Student: How does a small helical protein grip a surface where greasy side chains lie among lysines and arginines? The target is the CRISPR system Cms protein Csm2 from Desulfurella: MNERENSYEKDNSEQKNPSHNITPKDYFKPNSDIVKDDLFSVTANKITESFSKEGKIKGIRIIRKFYDEVLRLRLKLDSANDKEKKFVEILPYLKMLIPKVVYFKNRKNVNVDESFESFIKMNIENITKVKEFEVFCDLFEAVLAYTKKYKEQ

The starting minibinder has 67 residues: MDMEELFEELEEVYERYRELREEAGKEERRRIDRIVERYEERFEEAIEEKDAEEFERLIEELRRRIR

Predicted complex (target, then binder):
């Protein structure tokens, strides 16, 4: 109730473009761990669209490999008796994807777009809970699925 | 060295590569581009296999070949 910082704000809710710049805090409905209704549909689609230029996405093969690694970590988490402990163990390997995506963005041949780099960095840098990681995995799966609408560049 | 540190080292090698490329004439530029391209395939294999020893070796080889 005390967000009076926006005293003169435009009257419209800032319809923030649910673009490629989301973080785990944006996954959930306010004050809950319930995922937003359109996270895996509208939001995922817009994230994927942000990777594209003229109907093509750079490095869909590379994007899939990043997802495969995230999925591998998820499966380790899912099979664990103590998910909180396992999450602490896998978090460093999840964060290793950040320097990896920097490499794939900057390499000479077959690279990825800056928007994919941002997607990886913005989300992974800010994952601190098991639930956030689980939702990130599902989000990434949806994002990858939407790449099927594009030709590989 | 762990994989995160190796990626940071590789980034340094790519910065050096871009500097050399910018200063090079056309013939030298093609030469170093071809070298880097061959290493990119080997990097990808080492990364996928999580073979840090091979990854590190490849990074050092590339560093030496492009100075």
């Amino acid at each position: 109730m005390n967000e009076r910082e926006n005293s003169y704000e435009k009257d419209n809710s800032e319809q923030k473009n649910p673009s490629h710049n989301i973080t785990p805090k944006d996954y959930f409905k306010p004050n809950s761990d319930i995922v937003k209704d359109d996270l895996f549909s509208v939001t995922a689609n817009k994230i994927t669209e942000s990777f594209s230029k003229e109907g093509k996405i750079k490095g869909i093969r590379i994007i899939r490999k990043f997802y495969d690694e995230v999925l591998r970590l998820r499966l380790k988490l899912d099979s664990a008796n103590d998910k909180e402990k396992k999450f602490v163990e896998i978090l460093p390997y999840l964060k290793m994807l950040i320097p990896k995506v920097v490499y794939f963005k900057n390499r000479k041949n077959v690279n990825v777009d800056e928007s994919f780099e941002s997607f990886i960095k913005m989300n992974i840098e800010n994952i601190t809970k098991v639930k956030e990681f689980e939702v990130f995995c599902d989000l990434f799966e949806a994002v990858l699925a939407y790449t099927k609408k594009y030709k590989e560049q | 060295m762990d994989m995160e540190e190796l990626f940071e080292e590789l980034e340094e090698v790519y910065e050096r590569y871009r500097e050399l490329r910018e200063e090079a004439g056309k013939e030298e530029r093609r030469r170093i581009d071809r070298i880097v391209e061959r290493y990119e395939e080997r990097f990808e294999e080492a990364i996928e296999e999580k073979d840090a020893e091979e990854f590190e070796r490849l990074i050092e080889e590339l560093r030496r070949r492009i100075r």

Tutor: It has to cover nonpolar groups without stranding charges. The site spans the target's helical residues K65, E69, R72 and M96 to N106, plus its R107 to V110 loop. All structures and outcomes here are computed estimates, and none has been measured. Each mutant is compared with the parent, the best design so far.

Student: What does F7N+L10Y do? In the binder's first helix, F7 lies against the target's M96, P99, K100 and Y103, and L10 also meets Y103.

Tutor: It is expected to hurt badly, and no reliable binding arrangement emerges. Asparagine may cover that nonpolar patch poorly, or tyrosine may crowd Y103; the pair cannot be separated.

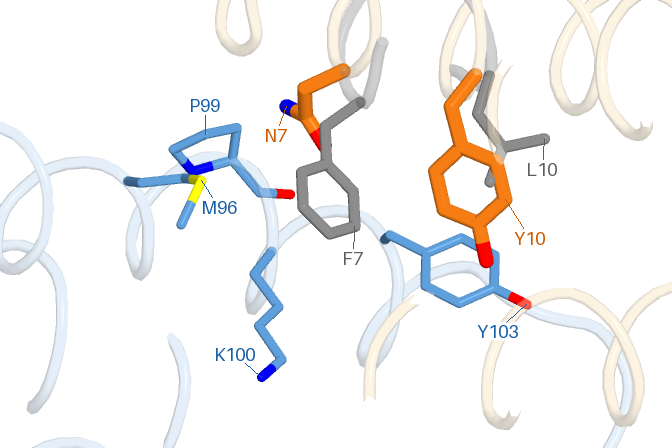
F7N+L10Y laid onto the parent's pose near M96, P99, K100 and Y103, with old side chains gray, new ones orange and target residues blue. Throughout, dashed lines are the polar contacts of just the one model drawn; the discussion ignores those that don't recur across predictions.

Student: And L10S+Y14F+E37R? The binder's L10 touches Y103, Y14 touches Y103 and R107, and E37, in the second helix, touches N109.

Tutor: This should hurt greatly too, with the binder's placement left uncertain. An arginine beside a basic loop is a plausible culprit, but either other substitution could contribute.

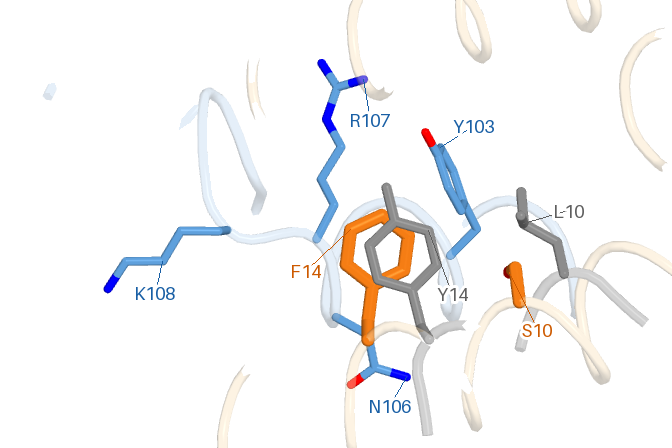
Y14F and L10S near the target's Y103, N106, R107 and K108.

Student: What about E48D? That second-helix glutamate forms a salt bridge with the target's K65.

Tutor: It is expected to help, and it joins the parent. Aspartate keeps the bridge, while the binder's E4 gains contact with M96 and its E44 with F104. The shorter acid may let the surfaces settle closer.

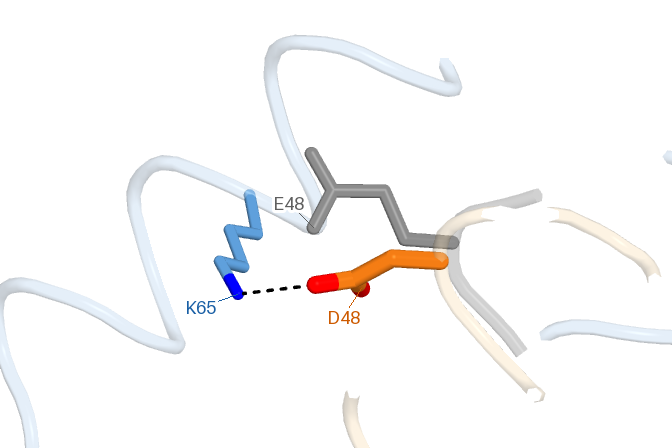
E48D beside the target's K65.

Student: How does F7W+R18I fare? F7 covers the patch from M96 to Y103, while R18, farther along the first helix, only grazes the target's N106.

Tutor: The prediction is that it hurts severely, leaving no dependable model of the complex. Tryptophan may be too bulky here, though losing the arginine could matter too.

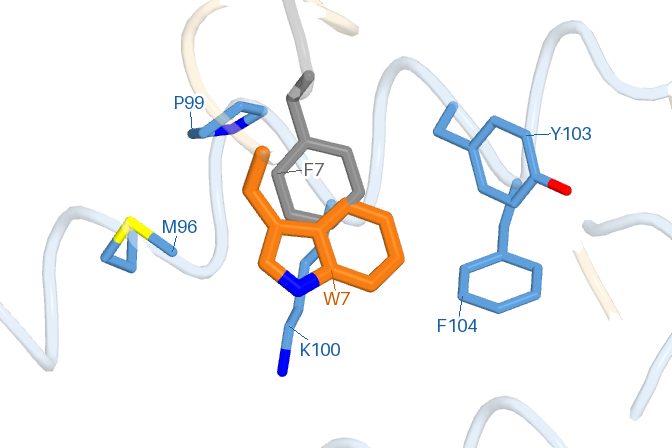
F7W near the target's M96, P99, K100, Y103 and F104.

Student: Suppose L10A comes alone, trimming the leucine that meets the target's Y103?

Tutor: That is expected to help, so it is kept. Alanine still touches Y103, and the binder's E11 gains a salt bridge with R107, although F7 loses M96 and Y14 loses Y103. A small, helix-friendly side chain probably gives the target's ring room to sit differently.

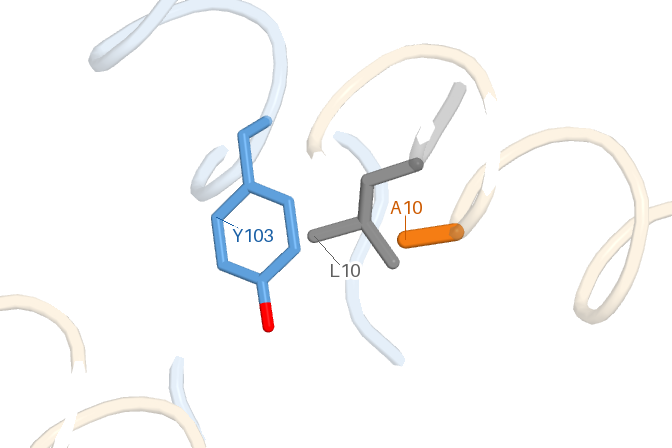
L10A beside the target's Y103.

Student: What of E4A? This glutamate, early in the first helix, rests on the target's P99.

Tutor: Expect it to hurt a great deal. Alanine only brushes M96 and P99, and the binder's distant E40 and E44 lose hold of V110. The longer side chain may help set the angle of the whole binder.

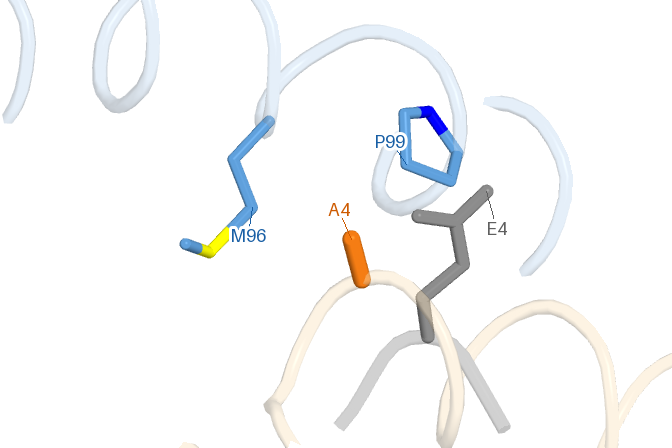
E4A near the target's M96 and P99.

Student: And F43L, where the binder's second helix meets the target's Y103?

Tutor: It is expected to hurt. Leucine hardly reaches Y103, and the V110 contacts disappear, despite a new salt bridge from the binder's E37 to K108. Phenylalanine's broad ring probably fills this space better.

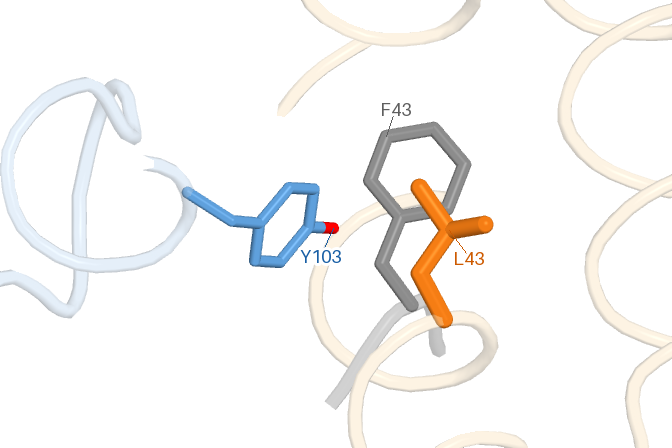
F43L near the target's Y103.

Student: F55 touches that same tyrosine from the binder's third helix. What does F55L do?

Tutor: By prediction, it hurts heavily. Leucine makes no lasting target contact, the binder's F7 loses Y103, and E11 loses its bridge to R107. F55 may both enclose Y103 and brace the neighboring helices.

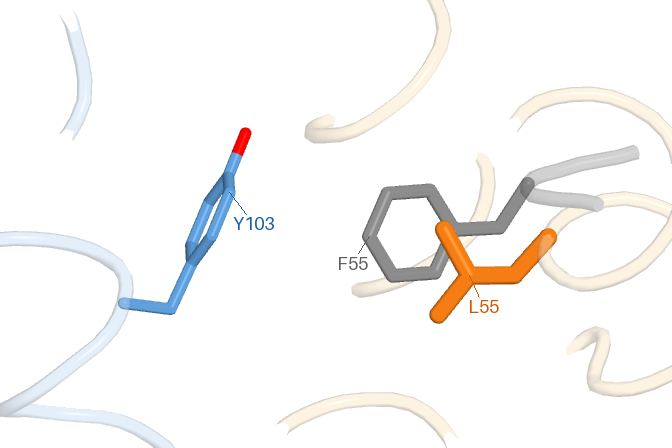
F55L near the target's Y103.

Student: How about F7Y+E37D+E41D? The binder's F7 now touches P99, K100 and Y103, E37 touches N109, and E41 skims V110.

Tutor: It is expected to make little difference, so the parent stays. Y7 covers the same patch plus M96, and D37 forms a salt bridge with K108 and a hydrogen bond with N109. However, D41 has no steady partner and the E11 bridge to R107 goes, so gains and losses may cancel.

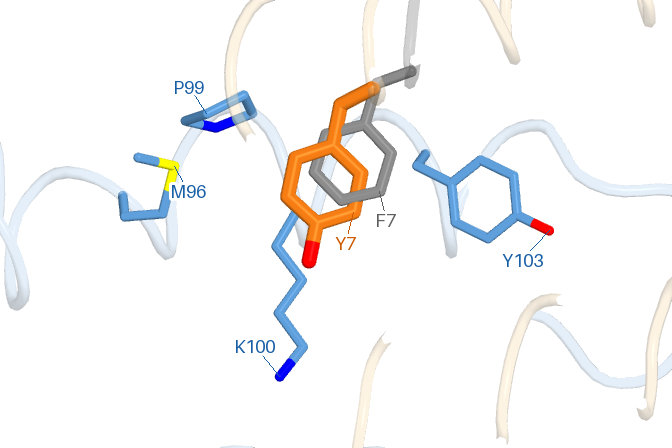
F7Y against the target's M96, P99, K100 and Y103.

Student: What happens with E11T+E44D? The binder's E11 pairs with R107, while E44 forms salt bridges with R61 and K65 and rests on F104 and V110.

Tutor: Together they are expected to help, and both carry forward. T11 settles against N106, D44 switches to R107, and the binder's F7 and Y14 regain M96 and Y103, respectively. Handing R107 to the second helix may free the first to fit better, though neither substitution can claim the credit alone.

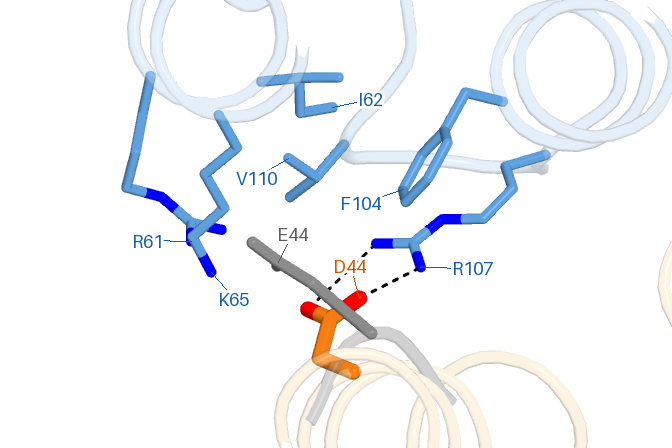
E44D among the target's R61, I62, K65, F104, R107 and V110.

Student: And R18K? The binder's arginine now touches the target's N106 and hydrogen-bonds to its backbone.

Tutor: No real change is predicted, and R18 remains. Lysine keeps the backbone bond and adds one to the N106 side chain. Either long, basic donor seems able to serve.

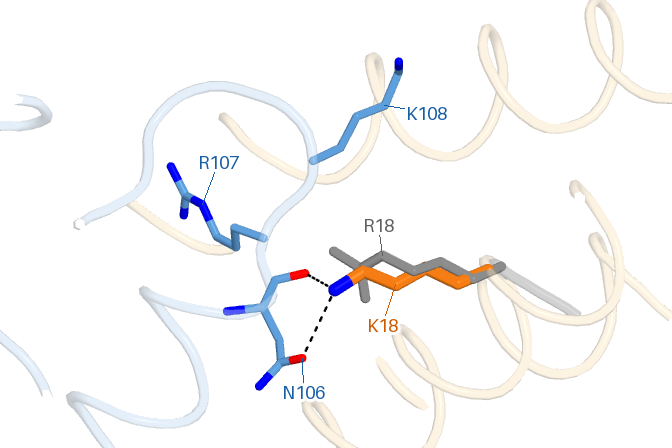
R18K near the target's N106, R107 and K108.

Student: What about Y14Q+I35V+E37D? The binder's Y14 lies across Y103, N106, R107 and K108, E37 touches K108, and I35, in the second helix, has no steady target contact.

Tutor: The combination is expected to help and becomes the parent. Q14 touches N106 and R107 and hydrogen-bonds to the K108 backbone, D37 again engages K108 and N109, and V35 stays off the interface. The binder's T11 also gains a bond to the Y103 backbone. Polar partners appear to suit this loop, but E37D also featured in a neutral mutant, and individual contributions are unresolved.

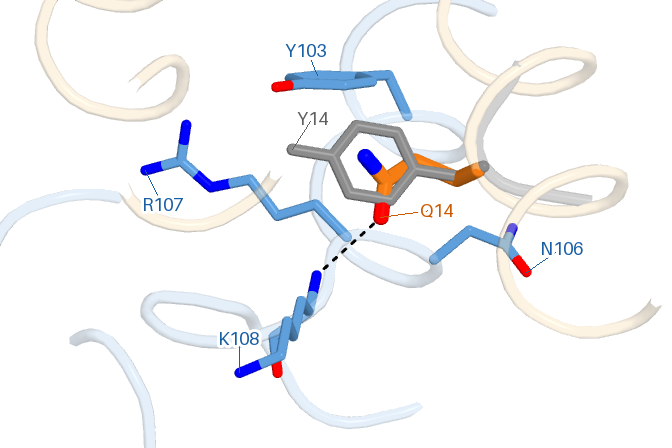
Y14Q near the target's Y103, N106, R107 and K108.

Student: How does E4D+E40R do? The binder's E4 rests on P99. E40, in the second helix, pairs with R107 and hydrogen-bonds to N109 and to the backbone of N109 and V110.

Tutor: It should hurt sharply. R40 loses those bonds and puts positive charge beside R107, while D4 shifts to M96. Repulsion is a likely cause, but shortening position 4 was already costly with alanine and may contribute.

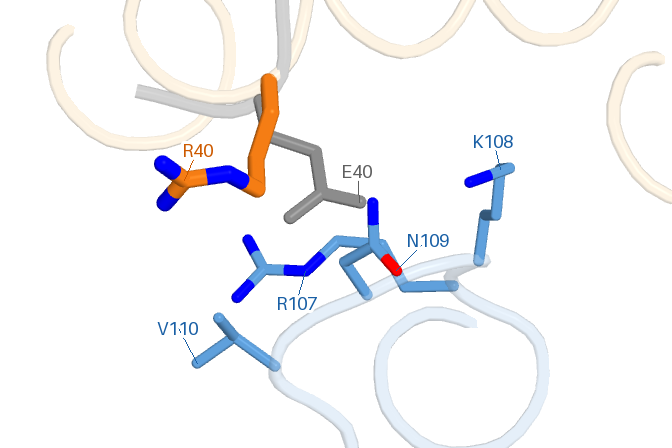
E40R near the target's R107, K108, N109 and V110.

Student: And Y17L? That first-helix tyrosine leans on the target's K108.

Tutor: That one is expected to hurt. Leucine loses steady contact, and the binder's Q14 loses its bond to the K108 backbone, although D33 gains a bridge to that lysine. The ring probably supports the lysine's long chain and steadies the loop.

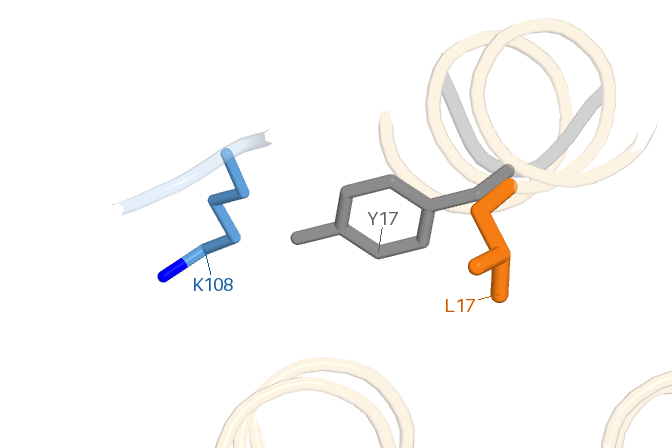
Y17L near the target's K108.

Student: What does I32L do, at a second-helix position without steady target contact?

Tutor: It is expected neither to help nor to hurt, and is not kept. Leucine also stays clear of the target, so a similar hydrophobic residue seems tolerated.

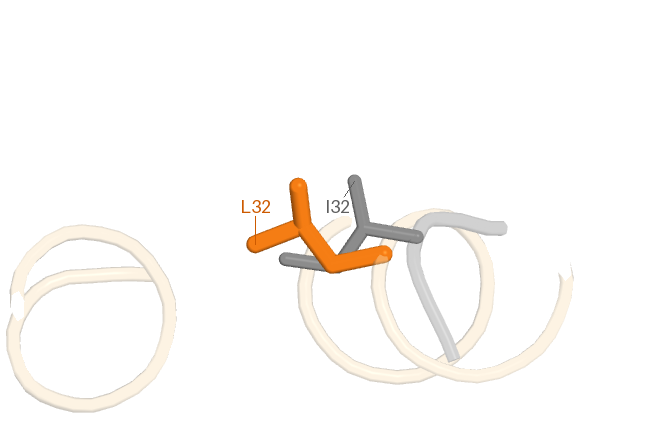
I32L, with no target residue close enough to be drawn.

Student: What of M3Y+T11E? The binder's M3 touches M96, while T11 touches N106 and hydrogen-bonds to the Y103 backbone.

Tutor: The pair is predicted to hurt substantially. Y3 still meets M96; E11 touches V102 and Y103 and bonds to N106, but lacks threonine's backbone bond. Earlier parents carried E11, and these contacts do not clearly explain so large a loss.

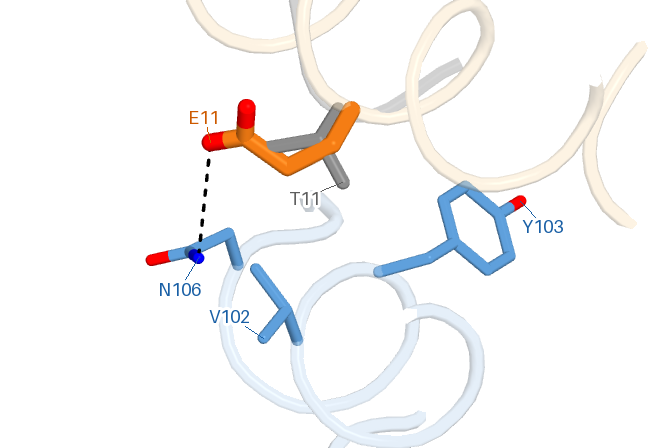
T11E near the target's V102, Y103 and N106.

Student: And V36E+F43G+D48Y? Along the binder's second helix, V36 touches K108, F43 touches Y103, and D48 pairs with K65.

Tutor: These are expected to hurt badly. E36 still touches K108, but neither G43 nor Y48 holds on to the target. A ring and a salt bridge vanish together, and glycine may loosen the helix, so the blame cannot be assigned.

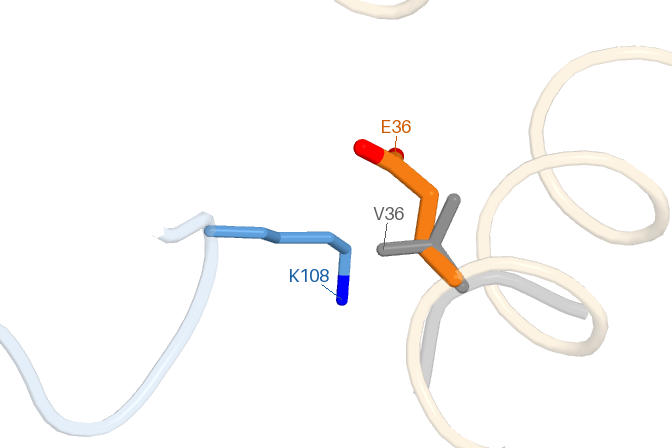
V36E beside the target's K108.

Student: Which design comes out best overall?

Tutor: The one carrying L10A+E11T+Y14Q+I35V+E37D+E44D+E48D. It has a confidently modelled interface and is predicted to bind far better than the start. Its sequence is: MDMEELFEEATEVQERYRELREEAGKEERRRIDRVVDRYEERFDEAIDEKDAEEFERLIEELRRRIR

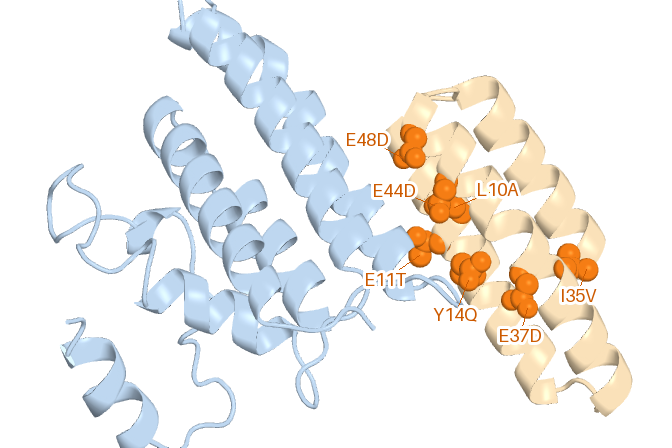
The final complex, with the target pale blue, the binder pale orange and side chains that differ from the start as orange spheres.

Student: So what does this target want from a binder?

Tutor: The predictions favor a nonpolar pocket for the target's Y103, with phenylalanines at binder positions 43 and 55, a small alanine at 10, and phenylalanine or perhaps tyrosine at 7, extending toward M96 and P99. They also favor keeping the binder's E4 against P99 and Y17 against K108.

Around that core, they favor acids facing the target's positive charges: the binder's D37 at K108, E40 and D44 at R107, and D48 at K65. The binder's T11, Q14 and a basic residue at 18 supply backbone hydrogen bonds. Among the substitutions kept, only L10A and E48D are supported in isolation.

They disfavor trimming position 4 to alanine or replacing the rings at 17, 43 and 55 with leucine. Less certainly, since those substitutions come in groups, they argue against asparagine or tryptophan at 7, and against arginine at 37 or 40, facing the target's basic loop.